User: The target is an XRE family transcriptional regulator from Campylobacter.

Target sequence: MEMIEFEEVLKKTELTKRDFSGLTGVAYQTIINWGSTNKIPPWVSSWLQNYIKSKSYERVKNEVLDIEGIKGD

Starting nanobody, numbered sequentially along the chain: QVQLVESGGGLVQAGGSLRLSCAASGSTFIILEMGWYRQAPGKQREVVATSSIFGRTKYADSVKGRFTISRDNDKNTVDLQMNNLKPEDTADYYCRAEYLTSSARIEDYWGQGTQVTVSS

Folding the sequences together gives this model.
Amino acid sequence: MEMIEFEEVLKKTELTKRDFSGLTGVAYQTIINWGSTNKIPPWVSSWLQNYIKSKSYERVKNEVLDIEGIKGD
Amino acid sequence: QVQLVESGGGLVQAGGSLRLSCAASGSTFIILEMGWYRQAPGKQREVVATSSIFGRTKYADSVKGRFTISRDNDKNTVDLQMNNLKPEDTADYYCRAEYLTSSARIEDYWGQGTQVTVSS
Repeated sequence: MEMIEFEEVLKKTELTKRDFSGLTGVAYQTIINWGSTNKIPPWVSSWLQNYIKSKSYERVKNEVLDIEGIKGD
Repeated sequence: QVQLVESGGGLVQAGGSLRLSCAASGSTFIILEMGWYRQAPGKQREVVATSSIFGRTKYADSVKGRFTISRDNDKNTVDLQMNNLKPEDTADYYCRAEYLTSSARIEDYWGQGTQVTVSS
């Protein structure tokens, strides 16, 4: 995974690098250094894919709750 | 392998309504975004509406309040409800799907297009 691909996918997940740092526990400076080394750990791709699946499931659940008024709005 | 099948185009009088539908098939990859684009004769292709996998929608200013995009992540479908159609909405309408591959590449696929003609 190249840095430009990471940044594109991160944008599509609606995360900043600081958000990713907070969620994964990776130090922000370490994430920035990936741009210099152009060497992103292989687990990052899988993490992002799983995050997207998990986040999209939460959206569908919330839509169902809105339709039924369960959210208490 | 990936196919986008559009339907719902046709001829309609001004003020009328149409519903476009697009179904994506041929892959189990994540679809990050689905949307509708249009191209009128002599003009560049422009975005009409998009829906992200997270339910965020965007609309061109010219269609806000008249068009509604809806997406079903389970069926990999995206629909465009077009109300209060105007002659300037006449165009070829294209479905686009943005895939995330297993190697974390983002790839675009386009449908063949469906024509919408709005007569005065």

Reply: Nothing here is measured; every structure and every effect on binding is a model's prediction.

User: In the first trial, does p.Ile53Leu + p.Leu100Pro gain or lose predicted affinity?

Reply: It loses predicted affinity, so the starting design remains the running best. Binder Ile53 in CDR2 rests against target Ile52 and Ser56, and Leu100 in CDR3 against target Val9. The variant has no reliable placement. Proline may distort CDR3, or leucine's different branching may fit poorly.

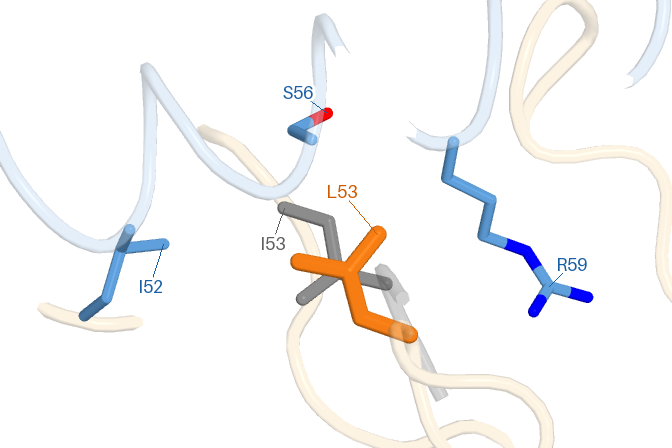
Close-up of p.Ile53Leu with target Ile52, Ser56 and Arg59, showing the old side chain in gray, the new one in orange and target residues in blue. These views use one predicted model apiece and draw its polar contacts as dashes; the text goes by what most predictions agree on, which may be fewer bonds.

User: With p.Glu33Pro + p.Arg56His, is the binder expected to hold on any differently?

Reply: Yes, its predicted hold is far weaker. Binder Glu33 in CDR1 grazes target Lys12, while Arg56 in CDR2 forms a salt bridge with target Glu14. The model cannot place the variant confidently. Histidine is shorter and mostly neutral, so it probably cannot replace that bridge, and proline may strain the backbone.

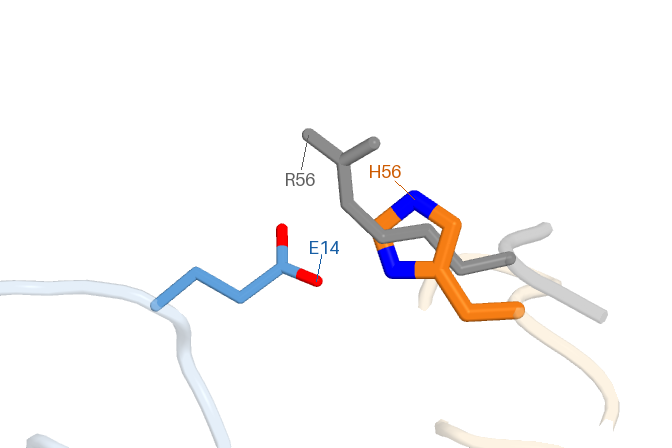
Close-up of p.Arg56His with target Glu14.

User: Does p.Gly55Ser + p.Arg56Trp + p.Ile106Thr reduce predicted binding?

Reply: Yes, greatly. Binder Gly55 skims target Arg59, Arg56 pairs with target Glu14, and Ile106 in CDR3 lies against target Glu8 and Val9. The new arrangement is uncertain, but tryptophan cannot form the salt bridge, and threonine offers Val9 less nonpolar surface.

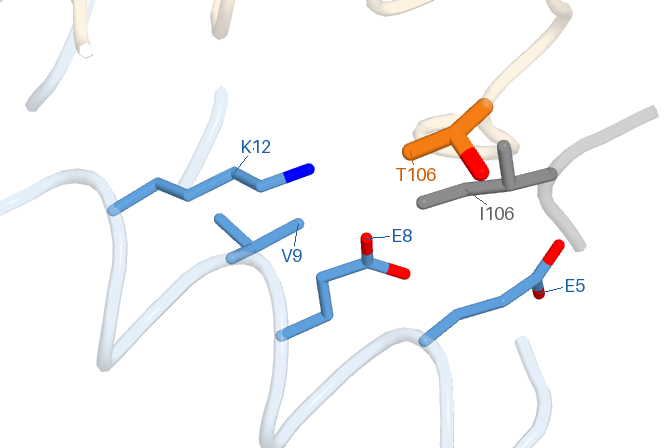
Close-up of p.Ile106Thr with target Glu5, Glu8, Val9 and Lys12.

User: Tell me whether p.Ile30Pro + p.Ala104Gly gains or loses modelled affinity.

Reply: Neither; it is predicted to be about the same, and the starting design stays. In CDR1, Pro30 covers the same target helix residues as isoleucine: Gln49, Ile52 and Lys53. In CDR3, Gly104 only brushes target Met1, which alanine leans on. Binder Thr28 and Leu100 gain backbone hydrogen bonds while Ser102 loses one, so the changes may cancel.

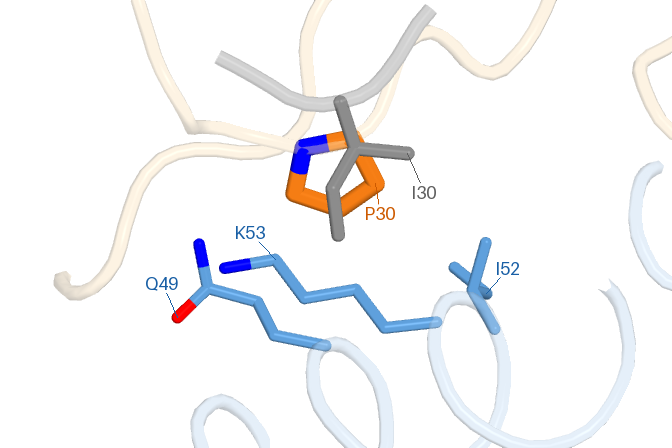
Close-up of p.Ile30Pro with target Gln49, Ile52 and Lys53.

User: If we swap in p.Ile30Tyr + p.Leu32Phe + p.Ile106Leu, does the predicted hold change?

Reply: Yes, it weakens. Binder Ile30 and Leu32 both meet target Ile52, Leu32 also reaches target Lys12, and Ile106 covers target Glu8 and Val9. No dependable complex emerges. Two aromatic rings close together in CDR1 could crowd the site, though no mutation is tested alone.

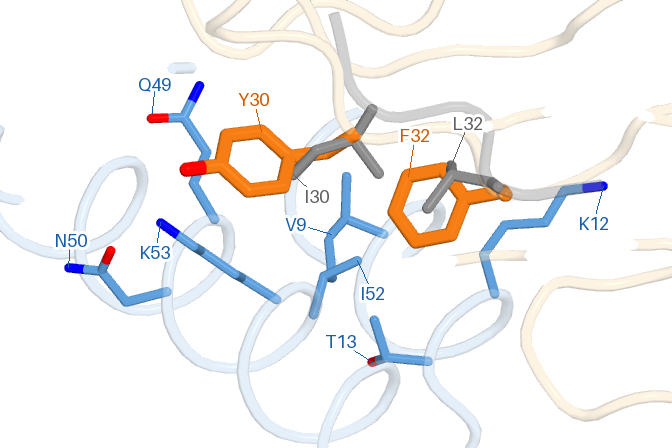
Close-up of p.Ile30Tyr + p.Leu32Phe with target residues including Lys12, Gln49, Ile52 and Lys53.

User: Is p.Ile30Tyr + p.Phe54Val expected to reduce binding?

Reply: No, predicted binding rises sharply, making this the running best. Binder Tyr30 keeps target Gln49 and Lys53 but leaves Ile52. In CDR2, Val54 keeps target Thr13 and Glu14, giving up phenylalanine's contacts with Ile52 and Lys55. The nanobody shifts: its Phe29 gains contact with target Lys53 and a backbone hydrogen bond to Ser56, and its Leu32 reaches Val9. The smaller valine may permit this reseating, but the pair shares the credit.

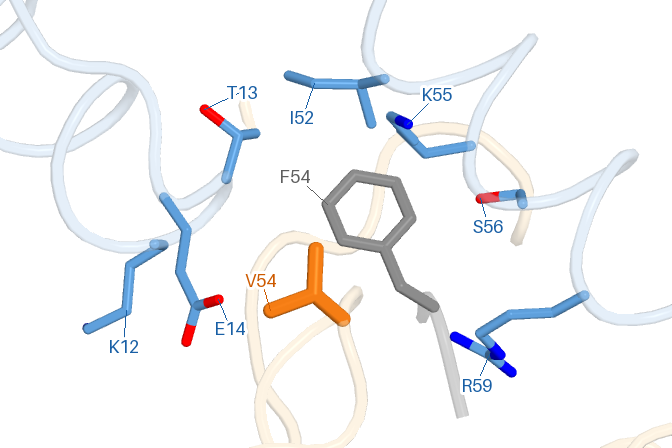
Close-up of p.Phe54Val with target residues including Thr13, Glu14, Ile52 and Lys55.

User: Does p.Thr28Asn + p.Tyr30Thr + p.Val54His gain or lose computed affinity?

Reply: It loses a great deal of computed affinity. Binder Thr28 just reaches target Ser56, Tyr30 lies on target Gln49 and Lys53, and Val54 on target Thr13 and Glu14. The variant's position is unresolved. Threonine may cover the helix poorly, and histidine puts a larger, polar ring where valine fits.

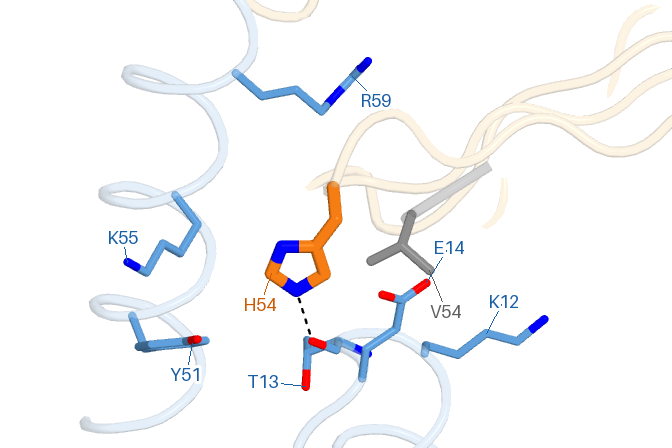
Close-up of p.Val54His with target residues including Thr13, Glu14 and Lys55.

User: With p.Ile53Gln + p.Ala104Trp, does the modelled grip differ?

Reply: Yes, it is predicted to be much weaker. Binder Ile53 now nestles among target Thr13, Ile52 and Lys55, and Ala104 sits against target Met1. No trustworthy placement results. Glutamine brings a polar amide into a nonpolar contact, and tryptophan may be too big for alanine's space.

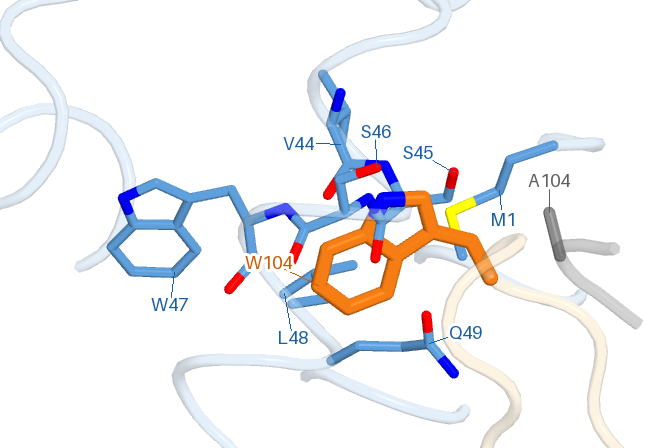
Close-up of p.Ala104Trp, laid onto the earlier design's pose, with target residues including Met1, Ser45 and Gln49.

User: Does p.Phe29Asp + p.Val54Phe lower predicted binding?

Reply: Yes, by a large margin. Binder Asp29 forms a salt bridge with target Lys53 but loses phenylalanine's contacts with Ser56. Phe54 adds target Lys55 and a backbone hydrogen bond to Arg59, while neighboring binder Ile53 loses target Thr13 and Lys55. The restored ring may displace its neighbor, although the contacts do not explain so large a drop.

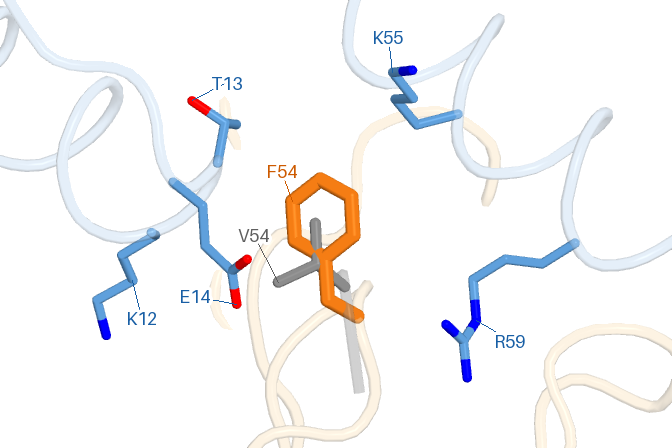
Close-up of p.Val54Phe with target Lys12, Thr13, Glu14, Lys55 and Arg59.

User: Tell me whether p.Leu32Glu + p.Arg105Asn gains or loses predicted affinity.

Reply: It is predicted to lose heavily. Binder Leu32 sits among target Val9, Lys12 and Ile52, whereas Arg105 in CDR3 only grazes target Glu5. The complex is poorly defined. Burying a charge beside Val9 and Ile52 seems the likelier problem, even with Lys12 nearby.

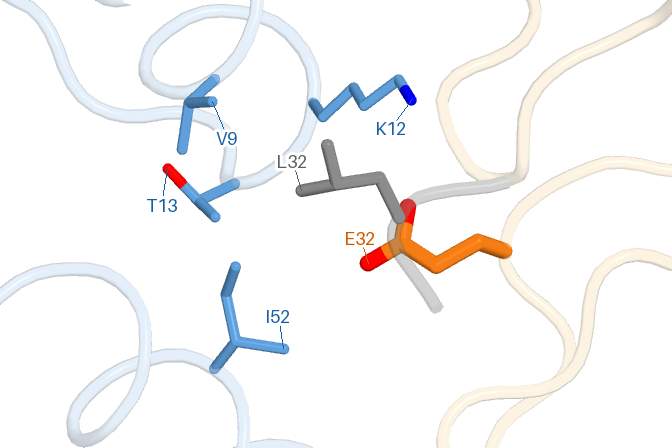
Close-up of p.Leu32Glu with target Val9, Lys12, Thr13 and Ile52.

User: If we try p.Phe29Leu + p.Leu32Phe + p.Ile53Lys, is the hold expected to change?

Reply: Yes, the predicted hold is far weaker. Binder Phe29 lies on target Lys53 and Ser56, while Leu32 and Ile53 both meet target Ile52. The model finds no convincing fit. Phe32 may crowd that patch, and the binder's new lysine could repel target Lys55 and Arg59.

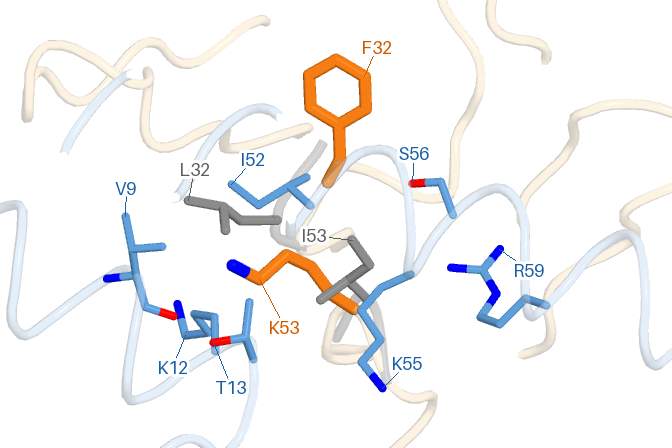
Close-up of p.Ile53Lys + p.Leu32Phe, laid onto the earlier design's pose, with target residues including Val9, Ile52, Lys55 and Arg59.

User: Does p.Leu32Trp + p.Glu33Trp + p.Leu100Gly reduce computed binding?

Reply: Yes, severely. Binder Leu32 and Leu100 both cover target Val9 and Ile52, and Glu33 now forms a salt bridge with target Lys12. The variant cannot be placed with confidence. It removes that charge pair, and plausibly overfills one part of the nonpolar patch while emptying another.

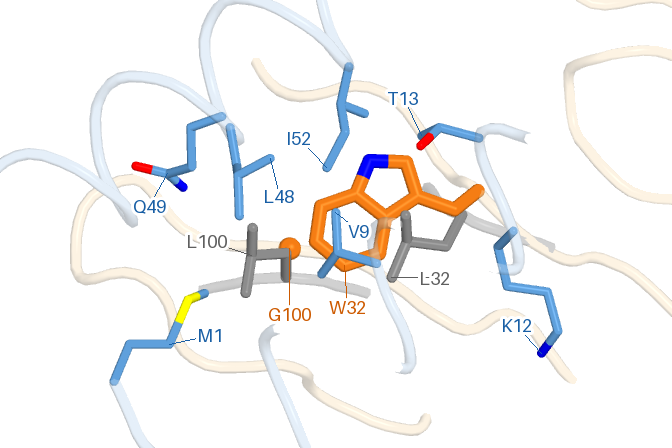
Close-up of p.Leu32Trp + p.Leu100Gly, laid onto the earlier design's pose, with target residues including Val9, Lys12, Gln49 and Ile52.

User: Does p.Ala104Gly + p.Asp108Pro gain or lose modelled affinity?

Reply: It gains modelled affinity and becomes the running best. Binder Gly104 trades alanine's contact with target Met1 for light touches on Met1, Glu5 and Ser45. Position 108 has no lasting target contact before or after. Binder Ser102 gains a backbone hydrogen bond to target Ser45 and Ile106 settles on Val9, though Phe29 loses its bond to Ser56. Glycine and proline may reshape CDR3 together; the earlier variant with Gly104 shows no gain.

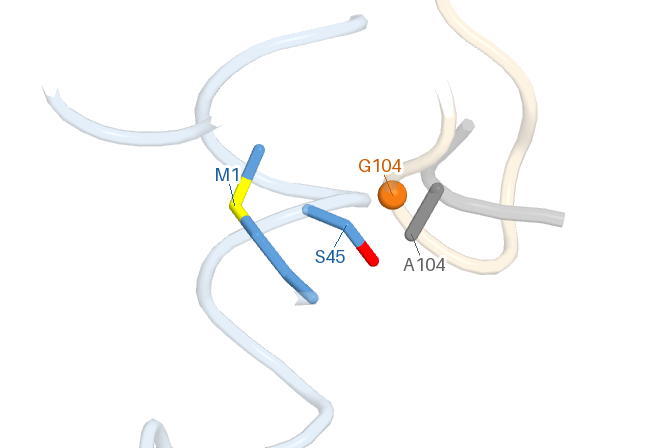
Close-up of p.Ala104Gly with target Met1 and Ser45.

User: With p.Ile31Val + p.Gly104Arg, does the predicted hold differ?

Reply: Yes, it is much weaker. Binder Ile31 in CDR1 only skims target Ile52, and Gly104 passes close to target Met1, Glu5 and Ser45. The new geometry is unreliable. Valine is a modest trim, so a long arginine in glycine's place is the stronger suspect.

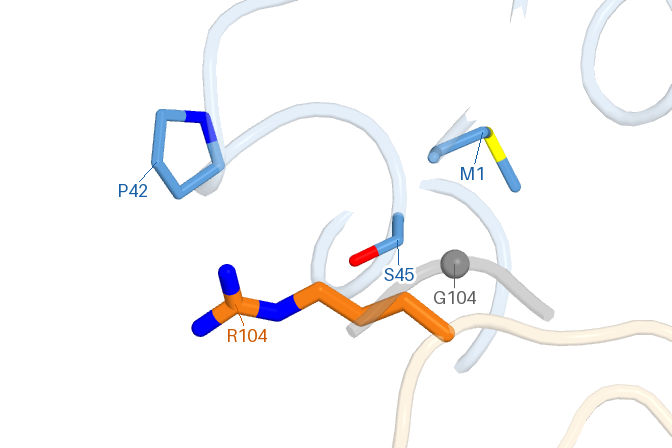
Close-up of p.Gly104Arg with target Met1, Pro42 and Ser45.

User: Is p.Phe29Tyr + p.Ser102Asn + p.Gly104Leu predicted to reduce binding?

Reply: Yes, greatly. Binder Phe29 rests on target Lys53, and Ser102 makes its backbone hydrogen bond to target Ser45, which Gly104 also approaches. No clear docking emerges. Enlarging both CDR3 residues could push the loop away, consistent with the losses in variants carrying tryptophan or arginine at 104.

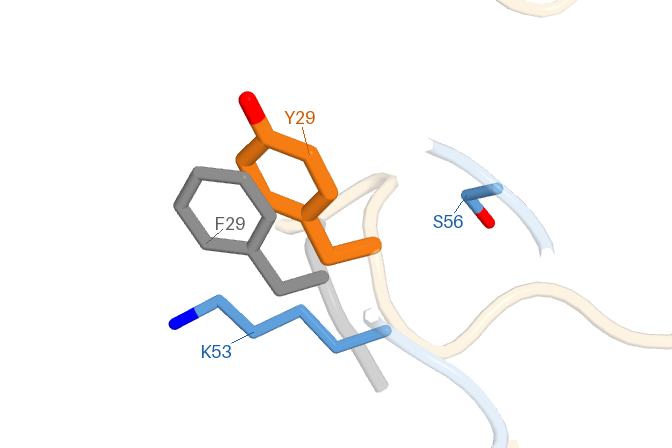
Close-up of p.Phe29Tyr with target Lys53 and Ser56.

User: Tell me whether p.Tyr30Phe + p.Leu100Gly gains or loses computed affinity.

Reply: The computed loss is large. Binder Tyr30 lies on target Gln49 and Lys53, and Leu100 fills the space among target Val9, Leu48, Gln49 and Ile52. The variant's placement is doubtful. Phenylalanine drops only a hydroxyl, whereas glycine removes a whole hydrophobic anchor, which probably matters more.

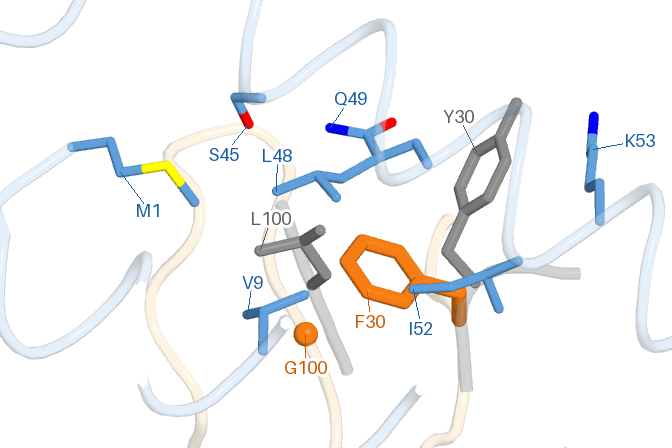
Close-up of p.Leu100Gly + p.Tyr30Phe with target residues including Val9, Leu48, Gln49, Ile52 and Lys53.

User: If we swap in p.Phe29Asp + p.Tyr30Pro + p.Ile53Val, does the modelled grip change?

Reply: Yes, it is predicted to tighten, and this becomes the running best. Binder Asp29 exchanges phenylalanine's contact with target Lys53 for a hydrogen bond to Gln49. Pro30 keeps target Gln49 and Lys53 and adds Ile52. Val53 keeps target Ile52 and Ser56 but releases Thr13. An unfavorable approach between binder Glu98 and target Glu8 also disappears. Asp29 appears in an earlier losing variant too, so its value may depend on its neighbors.

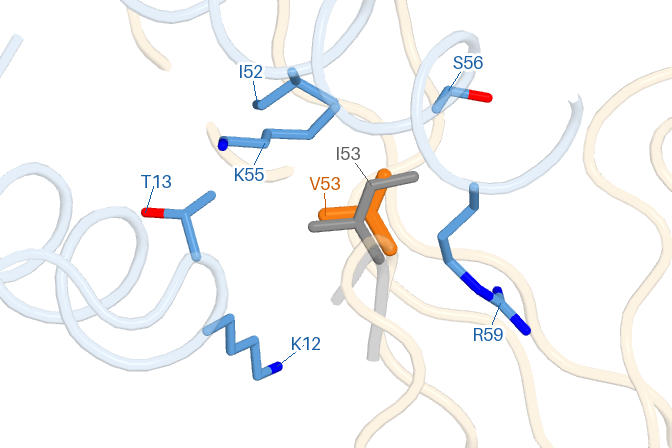
Close-up of p.Ile53Val with target residues including Thr13, Ile52 and Ser56.

User: Does p.Ile31Thr + p.Val53Leu + p.Leu100Phe reduce predicted binding?

Reply: Yes, it does. Binder Thr31 grazes target Ile52 as isoleucine does. Leu53 keeps Ile52 and trades target Ser56 for Thr13 and Lys55, while Phe100 adds target Ser45. However, binder Leu32 loses target Val9, Glu33 loses close contact with Lys12, and Val54 loses Thr13. The larger side chains may prop their neighbors away from the surface.

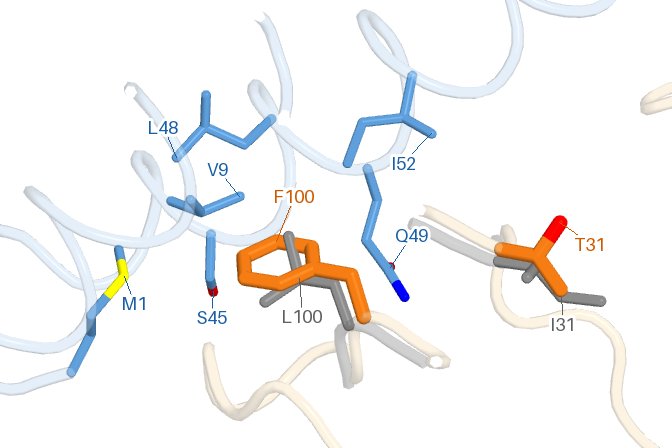
Close-up of p.Leu100Phe + p.Ile31Thr with target residues including Val9, Ser45, Leu48, Gln49 and Ile52.

User: Which design is best overall?

Reply: The one carrying p.Phe29Asp + p.Ile30Pro + p.Ile53Val + p.Phe54Val + p.Ala104Gly + p.Asp108Pro. It is predicted to bind far better than the start, with a confidently modelled interface.

Final sequence: QVQLVESGGGLVQAGGSLRLSCAASGSTDPILEMGWYRQAPGKQREVVATSSVVGRTKYADSVKGRFTISRDNDKNTVDLQMNNLKPEDTADYYCRAEYLTSSGRIEPYWGQGTQVTVSS

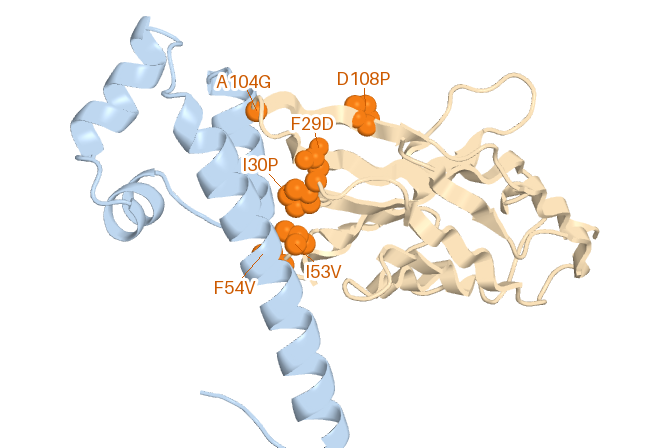
The whole final complex, with the target pale blue, the binder pale orange and side chains that differ from the start as orange spheres.

User: What does this target want from a binder?

Reply: The predictions favor compact nonpolar side chains on the helical surface around target Val9, Leu48 and Ile52. Binder Leu32 and Leu100 span Val9 and Ile52, supported by Ile106 on Val9 and by Pro30 and Val53 on Ile52. Val54 suits the edge at target Thr13 and Glu14. Position 30 also accommodates isoleucine or tyrosine, depending on context.

Around that core, they favor complementary charges: binder Glu33 and Glu98 for target Lys12, and Arg56 for target Glu14. Binder Asp29 adds a hydrogen bond to target Gln49, and a small residue at 104, glycine with Pro108 here, seems to let CDR3 approach target Ser45.

The predictions argue against aromatic or charged residues at binder 32, leucine or polar residues at 53, rings at 54, replacing Arg56 or Leu100, and bulk at 104. Every trial combines mutations, so each of these preferences is an inference.